User: The target is elongation factor 1-beta from a Candidatus Bathyarchaeota archaeon, possibly just one domain of it, and the binder is a nanobody.

Target sequence: MRILGGICMGRVMATIRVFPSTTEEDLNLLVESIDAKLPSEARLYTYRREPIAFGIEALILEVIVPEETMGEVLDRVEEAIRSVEGVSEVEVILTRRV

Starting nanobody: QVQLQESGGGLVQAGGSLRLSCAASGTSVSDASNGWYRQAPGKERELVAGILLGDTTFYADSVKGRFTISRDNAKNTVYLQMNSLKPEDTAVYYCAVEIVLGSSPSDRAIYWGQGTQVTVSS

Predicted complex (target, then binder):
């Protein structure tokens, strides 16, 4: 928890699963495209790959957002990710305070 | 035992449409990830389309926007709707199911159908 002017500035880590829409998607380039479209209040912390089927992998993203505006910011994060060419589906798995 | 039977292949003019069907027995299509592969002469078999347990779909770049994978759980059948067909779509098309064999997601088996020929004339 950070303190600024007597106001507690909480942060939340959201774990987000992203399904590619094509079999040939370069997941590193897909991450770069996603990162470029995230709203300014959100920050990509890290990512990993998760096998799904037929040798295709999904992305697992860890995204930091402010606690105070988490609902609104996460909605915009999901919309941004869905707007990226090469994304089929977006799923917020869990959130936790960090 | 898992058995897959493809049908719906044939000869079609460029720009035309076909719908491939894959009837499954020995497993439920709703409990598996389902896919379509194709193999053209002199080429490796390639994944064309897939549909996951949650109905999320994905496609090869070369067919996205033209092909649609779907399934009918009541008929235990998977479909590939192929529109705007091109001569380069000519191939043997194989239905595939991928099943997780136990508690580990790394334990997977892929079962194949016999294939159905699709020929697209110019």
């Amino acid at each position: 928890m950070r303190i600024l002017g007597g106001i507690c500035m909480g942060r939340v880590m959201a774990t987000i699963r992203v399904f590619p829409s094509t079999t040939e998607e370069d997941l590193n380039l897909l991450v770069e495209s996603i990162d470029a479209k995230l709203p300014s209040e959100a920050r990509l912390y890290t990512y990993r790959r998760e096998p799904i089927a037929f040798g295709i992998e999904a992305l697992i993203l860890e995204v930091i957002v402010p606690e105070e505006t988490m609902g609104e910011v996460l909605d915009r994060v999901e919309e941004a990710i869905r707007s990226v060419e090469g994304v089929s589906e977006v799923e917020v798995i869990l959130t936790r305070r960090v | 035992q898992v058995q897959l039977q493809e049908s719906g292949g044939g000869l079609v003019q460029a720009g035309g449409s076909l719908r491939l069907s894959c009837a499954a027995s020995g497993t439920s299509v709703s409990d598996a990830s389902n896919g379509w592969y194709r193999q053209a002469p002199g080429k490796e078999r390639e994944l064309v389309a897939g549909i996951l347990l949650g109905d999320t779909t994905f496609y090869a770049d070369s067919v996205k926007g033209r092909f649609t994978i779907s399934r009918d759980n009541a008929k235990n059948t998977v479909y590939l709707q192929m529109n705007s067909l091109k001569p380069e779509d000519t191939a043997v098309y194989y239905c595939a199911v991928e099943i997780v064999l136990g508690s580990s997601p790394s334990d997977r088996a892929i079962y194949w159908g016999q294939g159905t020929q699709v020929t697209v004339s110019s």

Where do they meet?

Expert: The nanobody covers target strands carrying Phe19, Ser21, Thr22, Ile52, Ala53, Ile56 and Ser88, plus loop residues Thr23, Glu24 and Phe54. Numbering is sequential along each chain, not by an antibody scheme. All structures, and all verdicts on whether binding rises, falls or holds, are computed rather than measured.

User: My budget only covers nanobody mutations predicted to improve binding. Does Thr57Ile qualify?

Expert: It doesn't; predicted binding goes down. In CDR2, Thr57's backbone hydrogen-bonds to target Ser88, which Ile57 only grazes. The binder also loses backbone bonds from Tyr59 to target Thr23 and from Asp61 to target Glu24. The bulkier, nonpolar side chain may unsettle this stretch.

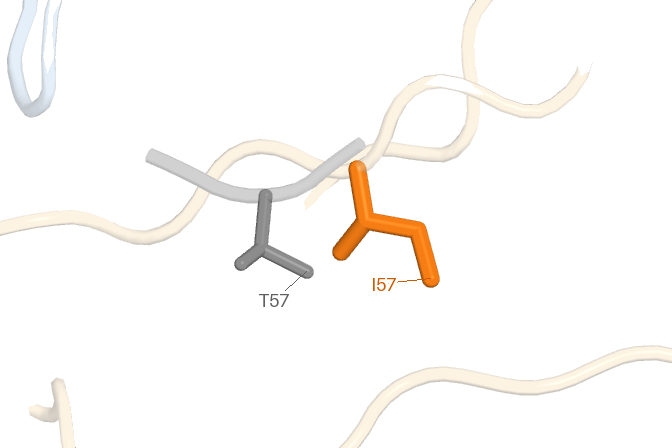
Thr57Ile, with the old side chain gray and the new one orange; target residues, blue elsewhere, are too distant to appear. Here and below, any dashes link polar atoms that lie close in one sampled model; the text counts only contacts that most of the models share.

User: Would you expect Ser33Thr to bind less well than the starting design?

Expert: Yes, weaker binding is predicted. Ser33 in CDR1 rests against target Phe54, while Thr33 meets Ala53 instead. Binder Ala96 and Ile110 pick up Phe54, so the added methyl may shift how that ring sits.

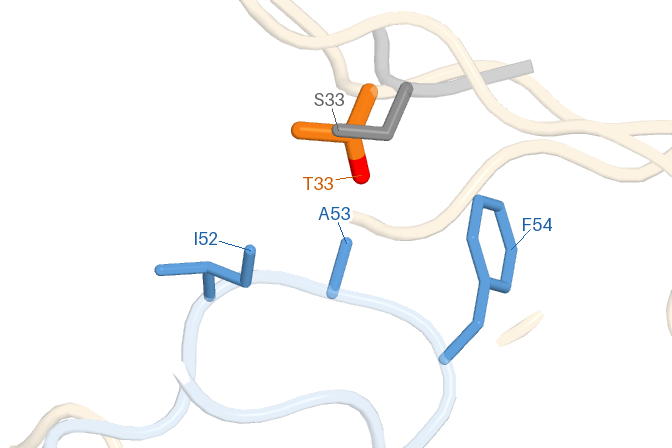
Ser33Thr with target Ile52, Ala53 and Phe54.

User: Is Phe58Trp enhancing, neutral or detrimental?

Expert: Detrimental, by prediction. Phe58 in CDR2 lies against target Ser21, Thr23 and Ile56. Tryptophan adds a hydrogen bond to target Pro20's backbone but gives up Thr23, as do binder Leu47 and Tyr59. The larger ring seems to crowd that loop away.

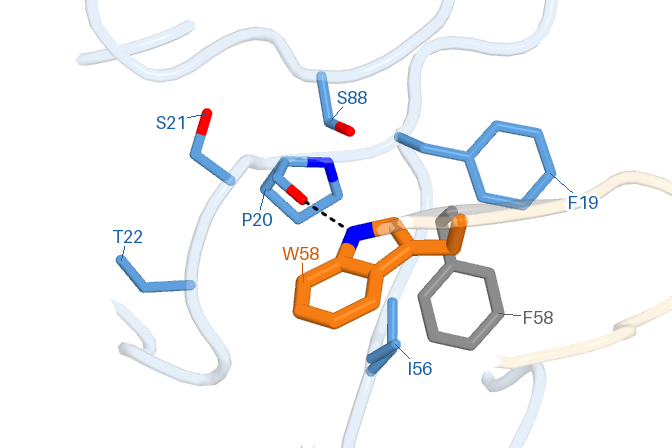
Phe58Trp, the old binder overlaid on the new pose, with target Phe19 through Thr22, Ile56 and Ser88.

User: How does binding shift, if at all, with Ser33Ala/Phe58Ile?

Expert: It shifts upward in the prediction, making this the best design so far. Ala33 keeps serine's contact with target Phe54. Ile58 retains target Thr23 and Ile56 and trades Ser21 for Pro20 and Thr22, while binder Lys64 gains a bond to Ser21's backbone. Compact nonpolar side chains may fit better, though neither mutation can be credited alone.

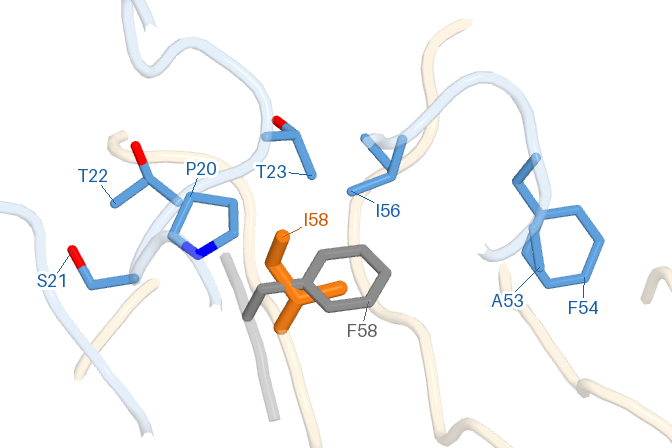
Phe58Ile with target Pro20 through Thr23, Ala53, Phe54 and Ile56.

User: Would I regret ordering Gly35Leu/Ala96Tyr on top of that?

Expert: Probably; predicted binding gets far worse. Gly35 in CDR1 and Ala96 in CDR3 both lightly touch target Phe54, and the variant has no reliable pose. Two large side chains plausibly fill the space that ring needs.

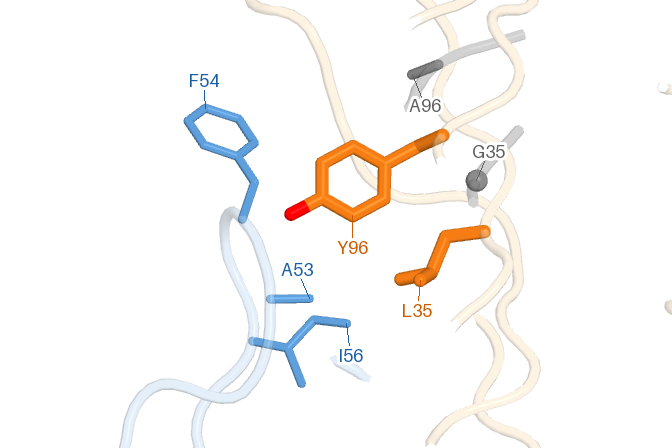
Gly35Leu/Ala96Tyr with target Ala53, Phe54 and Ile56.

User: Does Asn34Tyr/Tyr59Phe earn a place in my budget?

Expert: It doesn't; predicted binding is flat, so neither is kept. Position 34 in CDR1 only skims target Phe54 either way. Phe59 in CDR2 keeps the backbone pairing with target Thr23 and adds Ser21, while binder Lys64 loses its bond to Ser21's backbone. Such pairing needs no tyrosine hydroxyl.

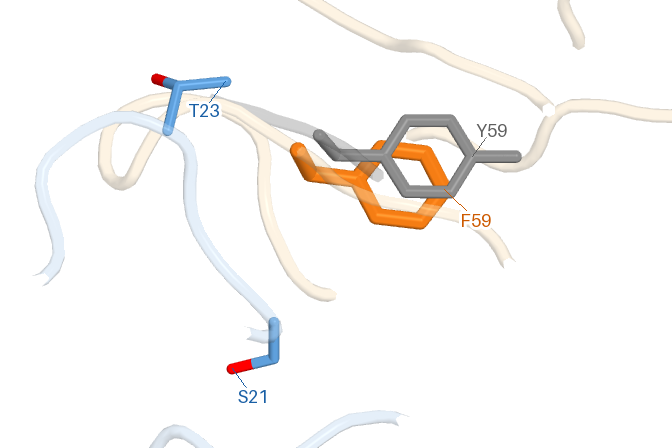
Tyr59Phe with target Ser21 and Thr23.

User: Is Thr56Trp/Tyr59His expected to bind less well than the best design so far?

Expert: No, comparable binding is expected. Thr56 in CDR2 contacts target Phe19 and Glu89. Tryptophan keeps only Phe19, which binder Leu52 loses, so the large ring seems to replace packing rather than add any. His59 preserves the backbone bond to target Thr23.

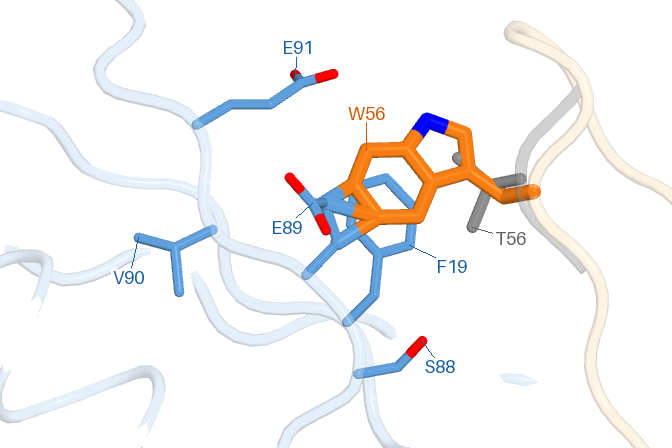
Thr56Trp with target Phe19 and Ser88 through Glu91.

User: How would you classify Leu52Val/Tyr59Arg?

Expert: Neutral, as modelled. Val52 in CDR2 keeps leucine's hydrophobic contacts with target Phe19 and Ile52 and adds Ala53, while binder Leu53 reaches target Arg17 and Phe19. Arg59 still pairs with target Thr23 through its backbone, but binder Lys64 again loses Ser21's backbone. The pair isn't carried forward.

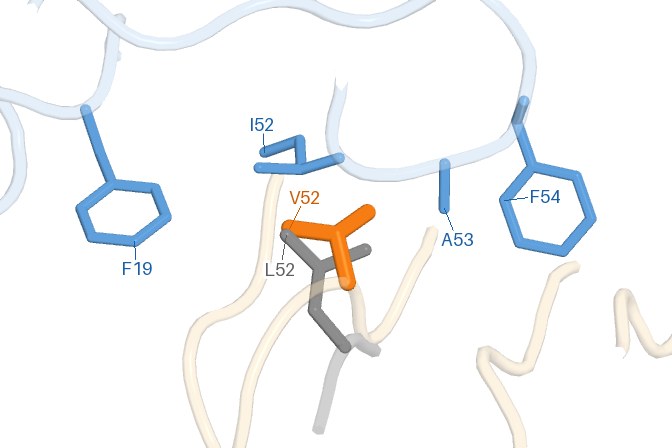
Leu52Val with target Phe19, Ile52, Ala53 and Phe54.

User: Can you tell me which way binding moves with Gly54Asn?

Expert: Upward, by prediction, and this becomes the best design so far. Gly54 in CDR2 has no lasting target contact, whereas asparagine's amide can donate a hydrogen bond and reaches target Glu91. The backbones of binder Thr57 and Tyr59 also gain bonds to target Ser88 and Ser21 respectively. These apparently outweigh the losses, which include binder Ile58's packing against target Pro20 and Ile56.

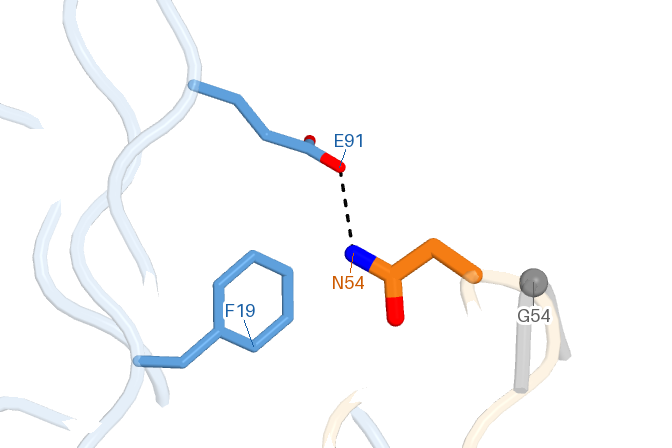
Gly54Asn with target Phe19 and Glu91.

User: Is Ile110Arg something I'd regret ordering?

Expert: Probably; predicted binding falls sharply. Ile110 in CDR3 only brushes target Phe54, yet arginine leaves no dependable pose. A long, charged side chain may disrupt the ring's hydrophobic surroundings or the shape of CDR3.

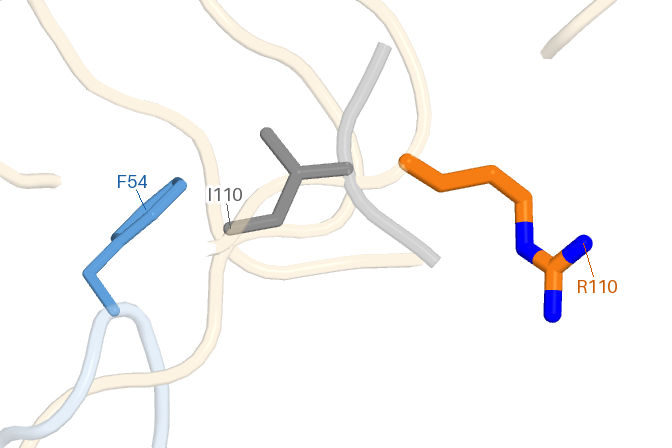
Ile110Arg, overlaid on the earlier design's pose, with target Phe54.

User: Does Thr56Val/Ile110Arg qualify as an improvement?

Expert: It doesn't; predicted binding goes far down. Thr56 normally meets target Phe19 and Glu89, and Ile110 borders Phe54, but this variant can't be placed with confidence. Ile110Arg does the same by itself, so it is the likely cause.

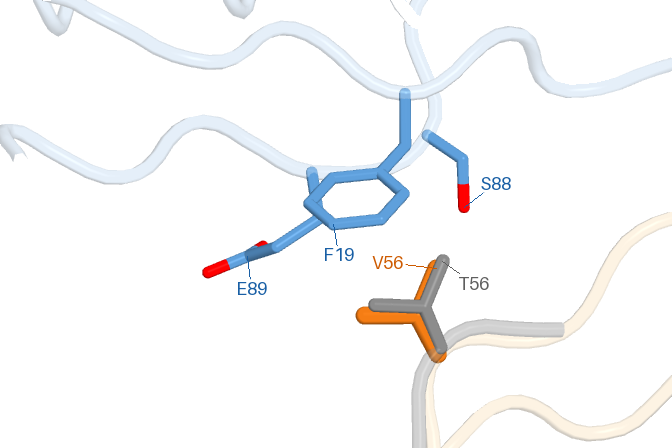
Thr56Val, overlaid on the earlier design's pose, with target Phe19, Ser88 and Glu89.

User: Is weaker binding predicted for Thr56Val/Val100Arg?

Expert: No, similar binding is predicted. Valine has threonine's shape and keeps target Phe19 and Glu89, though binder Leu52 slips off target Ile52. Position 100 in CDR3 makes no steady target contact as valine or arginine, which may be why a charge is tolerated.

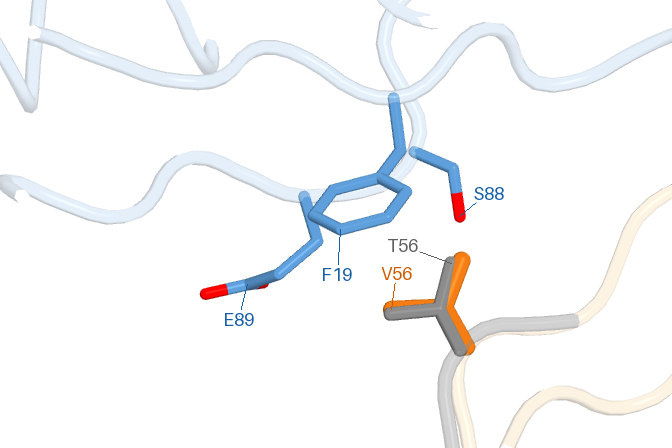
Thr56Val with target Phe19, Ser88 and Glu89.

User: And Thr56Val alone: enhancing, neutral or detrimental?

Expert: Neutral in the prediction, so Thr56 stays. Contacts with target Phe19 and Glu89 persist when a methyl replaces the hydroxyl, suggesting the hydroxyl contributes little.

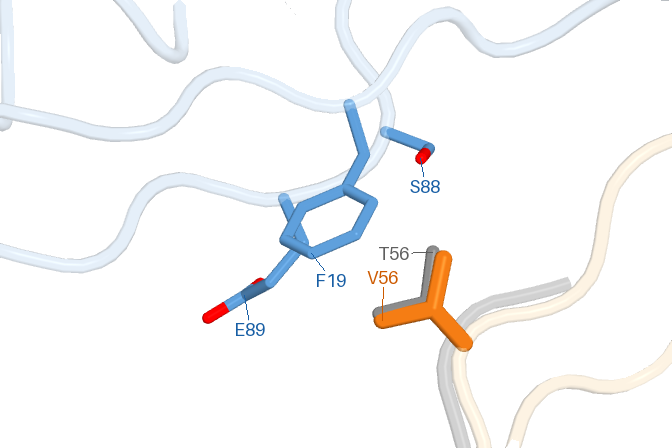
Thr56Val beside target Phe19, Ser88 and Glu89.

User: How does binding shift with Glu98Asn?

Expert: It shifts steeply downward in the prediction. Glu98 in CDR3 lies against target Ala53 and Phe54 and hydrogen-bonds to Phe54's backbone. With asparagine, no convincing pose emerges. Shorter and uncharged, it probably can't reproduce that anchor.

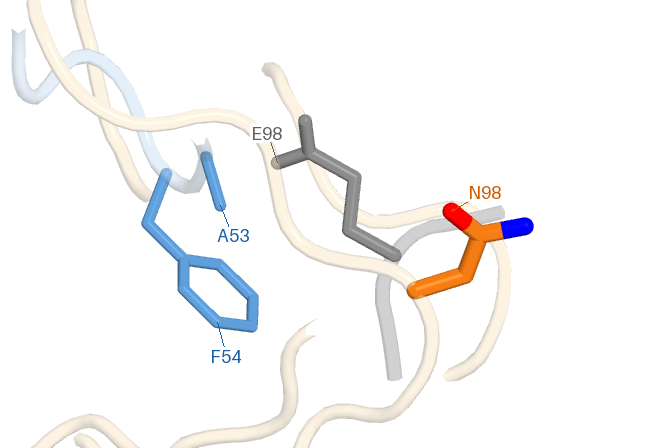
Glu98Asn, overlaid on the earlier design's pose, with target Ala53 and Phe54.

User: Would I regret ordering Ile58Thr?

Expert: Probably; modelled binding gets much worse. Ile58 packs against target Thr22 and Thr23. Threonine instead touches target Ile56 and hydrogen-bonds to the backbones of Ser21 and Thr23. Those bonds seem a poor exchange for nonpolar packing, perhaps because the hydroxyl must shed water to form them.

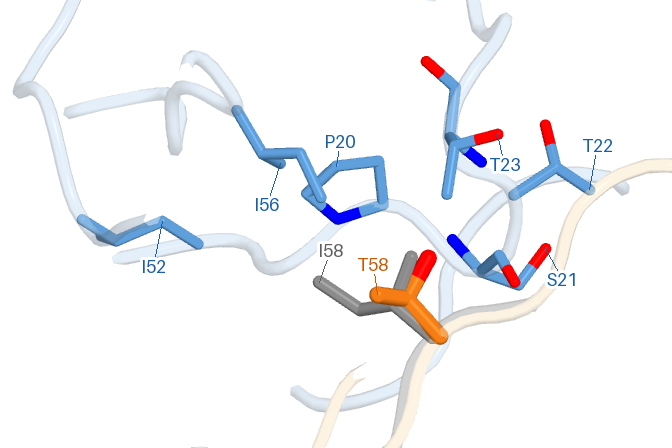
Ile58Thr with target Pro20 through Thr23, Ile52 and Ile56.

User: Does Leu53Thr/Val100Arg make the budget?

Expert: It doesn't; predicted binding is flat. Neither position 53 in CDR2 nor 100 in CDR3 holds a steady target contact before or after, so the added polarity presumably faces solvent.

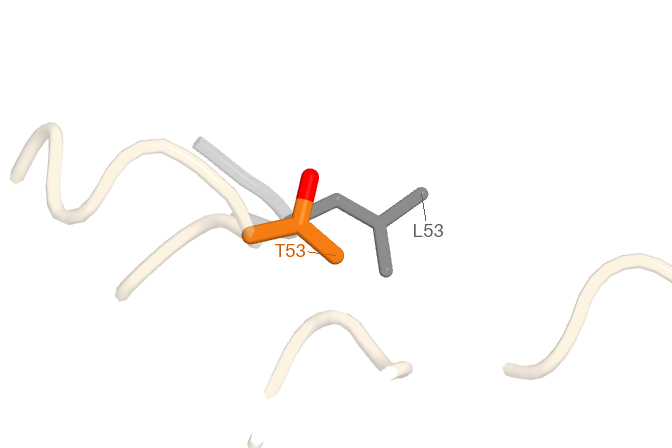
Leu53Thr, with no target residue near enough to draw.

User: Is Ile58Ser expected to bind less well than the best design so far?

Expert: Yes, much weaker binding is predicted. Serine bonds to target Pro20's backbone but gives up isoleucine's packing against Thr22 and Thr23. Binder Tyr59 gains a bond to target Thr22, while binder Asp61 stops packing there. As with threonine, hydrogen bonds don't appear to replace hydrophobic bulk.

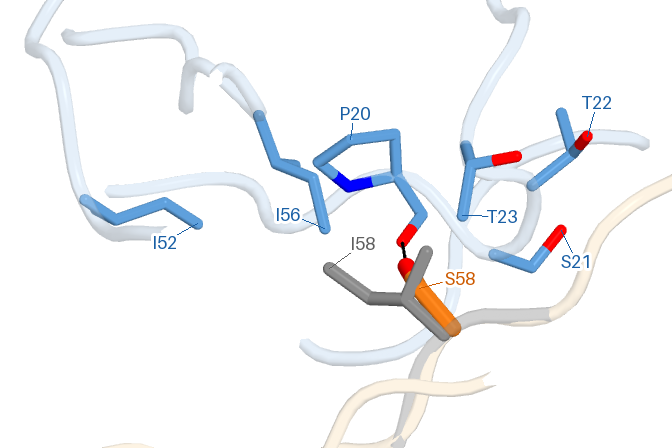
Ile58Ser with target Pro20 through Thr23, Ile52 and Ile56.

User: How would you classify Gly35Val/Tyr59Leu?

Expert: Strongly detrimental, by prediction. Leu59 keeps tyrosine's backbone bonds to target Ser21 and Thr23. Val35 presses on target Phe54, which glycine only grazes, and that ring gains binder Ala96 and Ile110 but loses Leu47. Displacement of the ring is a plausible cause, though this step doesn't separate the mutations.

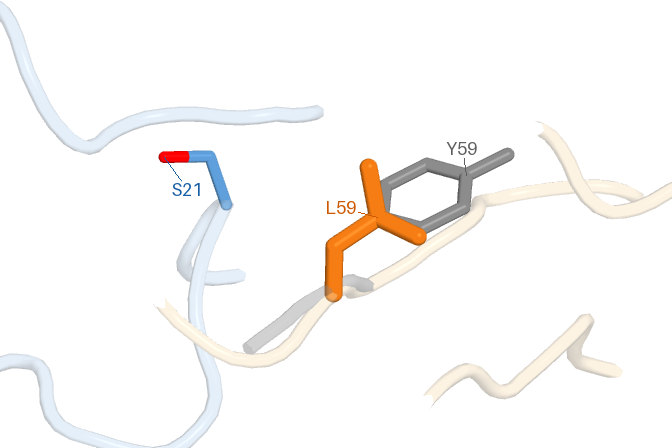
Tyr59Leu with target Ser21.

User: What happens to binding with Tyr59Thr/Glu98Phe?

Expert: It is predicted to shift far downward. Tyr59 pairs with target Ser21 and Thr23, and Glu98 bonds to target Phe54's backbone, but the variant has no trustworthy pose. Phenylalanine can't make glutamate's hydrogen bond, which fits the Glu98Asn result, although Thr59 may contribute.

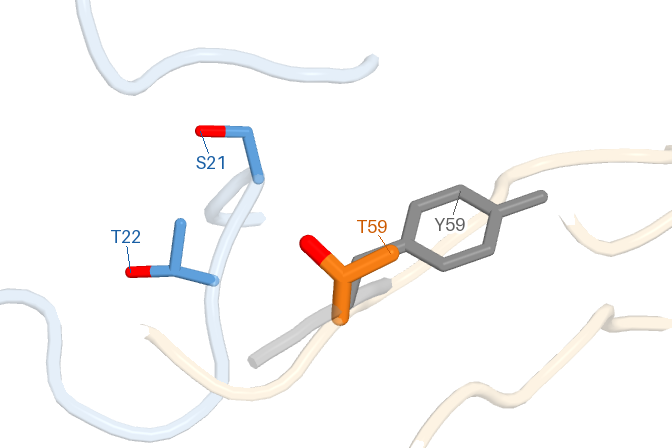
Tyr59Thr with target Ser21 and Thr22.

User: Which design comes out best overall?

Expert: Ser33Ala/Gly54Asn/Phe58Ile, predicted to bind far better than the start, with a confidently modelled interface.

Its sequence is: QVQLQESGGGLVQAGGSLRLSCAASGTSVSDAANGWYRQAPGKERELVAGILLNDTTIYADSVKGRFTISRDNAKNTVYLQMNSLKPEDTAVYYCAVEIVLGSSPSDRAIYWGQGTQVTVSS

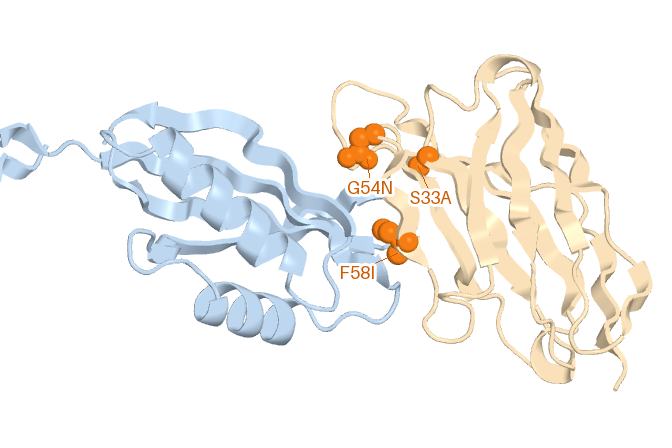
The final complex, target pale blue and binder pale orange, with side chains that differ from the start as orange spheres.

User: So what does this target want from a binder?

Expert: The predictions favor a snug seat for target Phe54, formed by binder Ala33, Tyr37, Leu47 and Glu98, with Glu98 bonding to its backbone. They favor keeping Gly35, Ala96 and Ile110 alongside it.

In CDR2 they favor a medium-sized hydrophobic residue at 58 against target Thr22 and Thr23, nonpolar packing from 52 against target Phe19 and Ile52, and asparagine at 54 to reach target Glu91. Binder Thr57, Tyr59 and Asp61 supply backbone bonds along that edge, while binder Lys64 and Arg108 bond to target Ser21 and Ile52 respectively. Binder positions 53, 56 and 100 look permissive, as does 59 in several pairings.

They argue against isoleucine at 57, tryptophan or small polar residues at 58, replacing Glu98, arginine at 110, and extra bulk around target Phe54, even when it brings new contacts.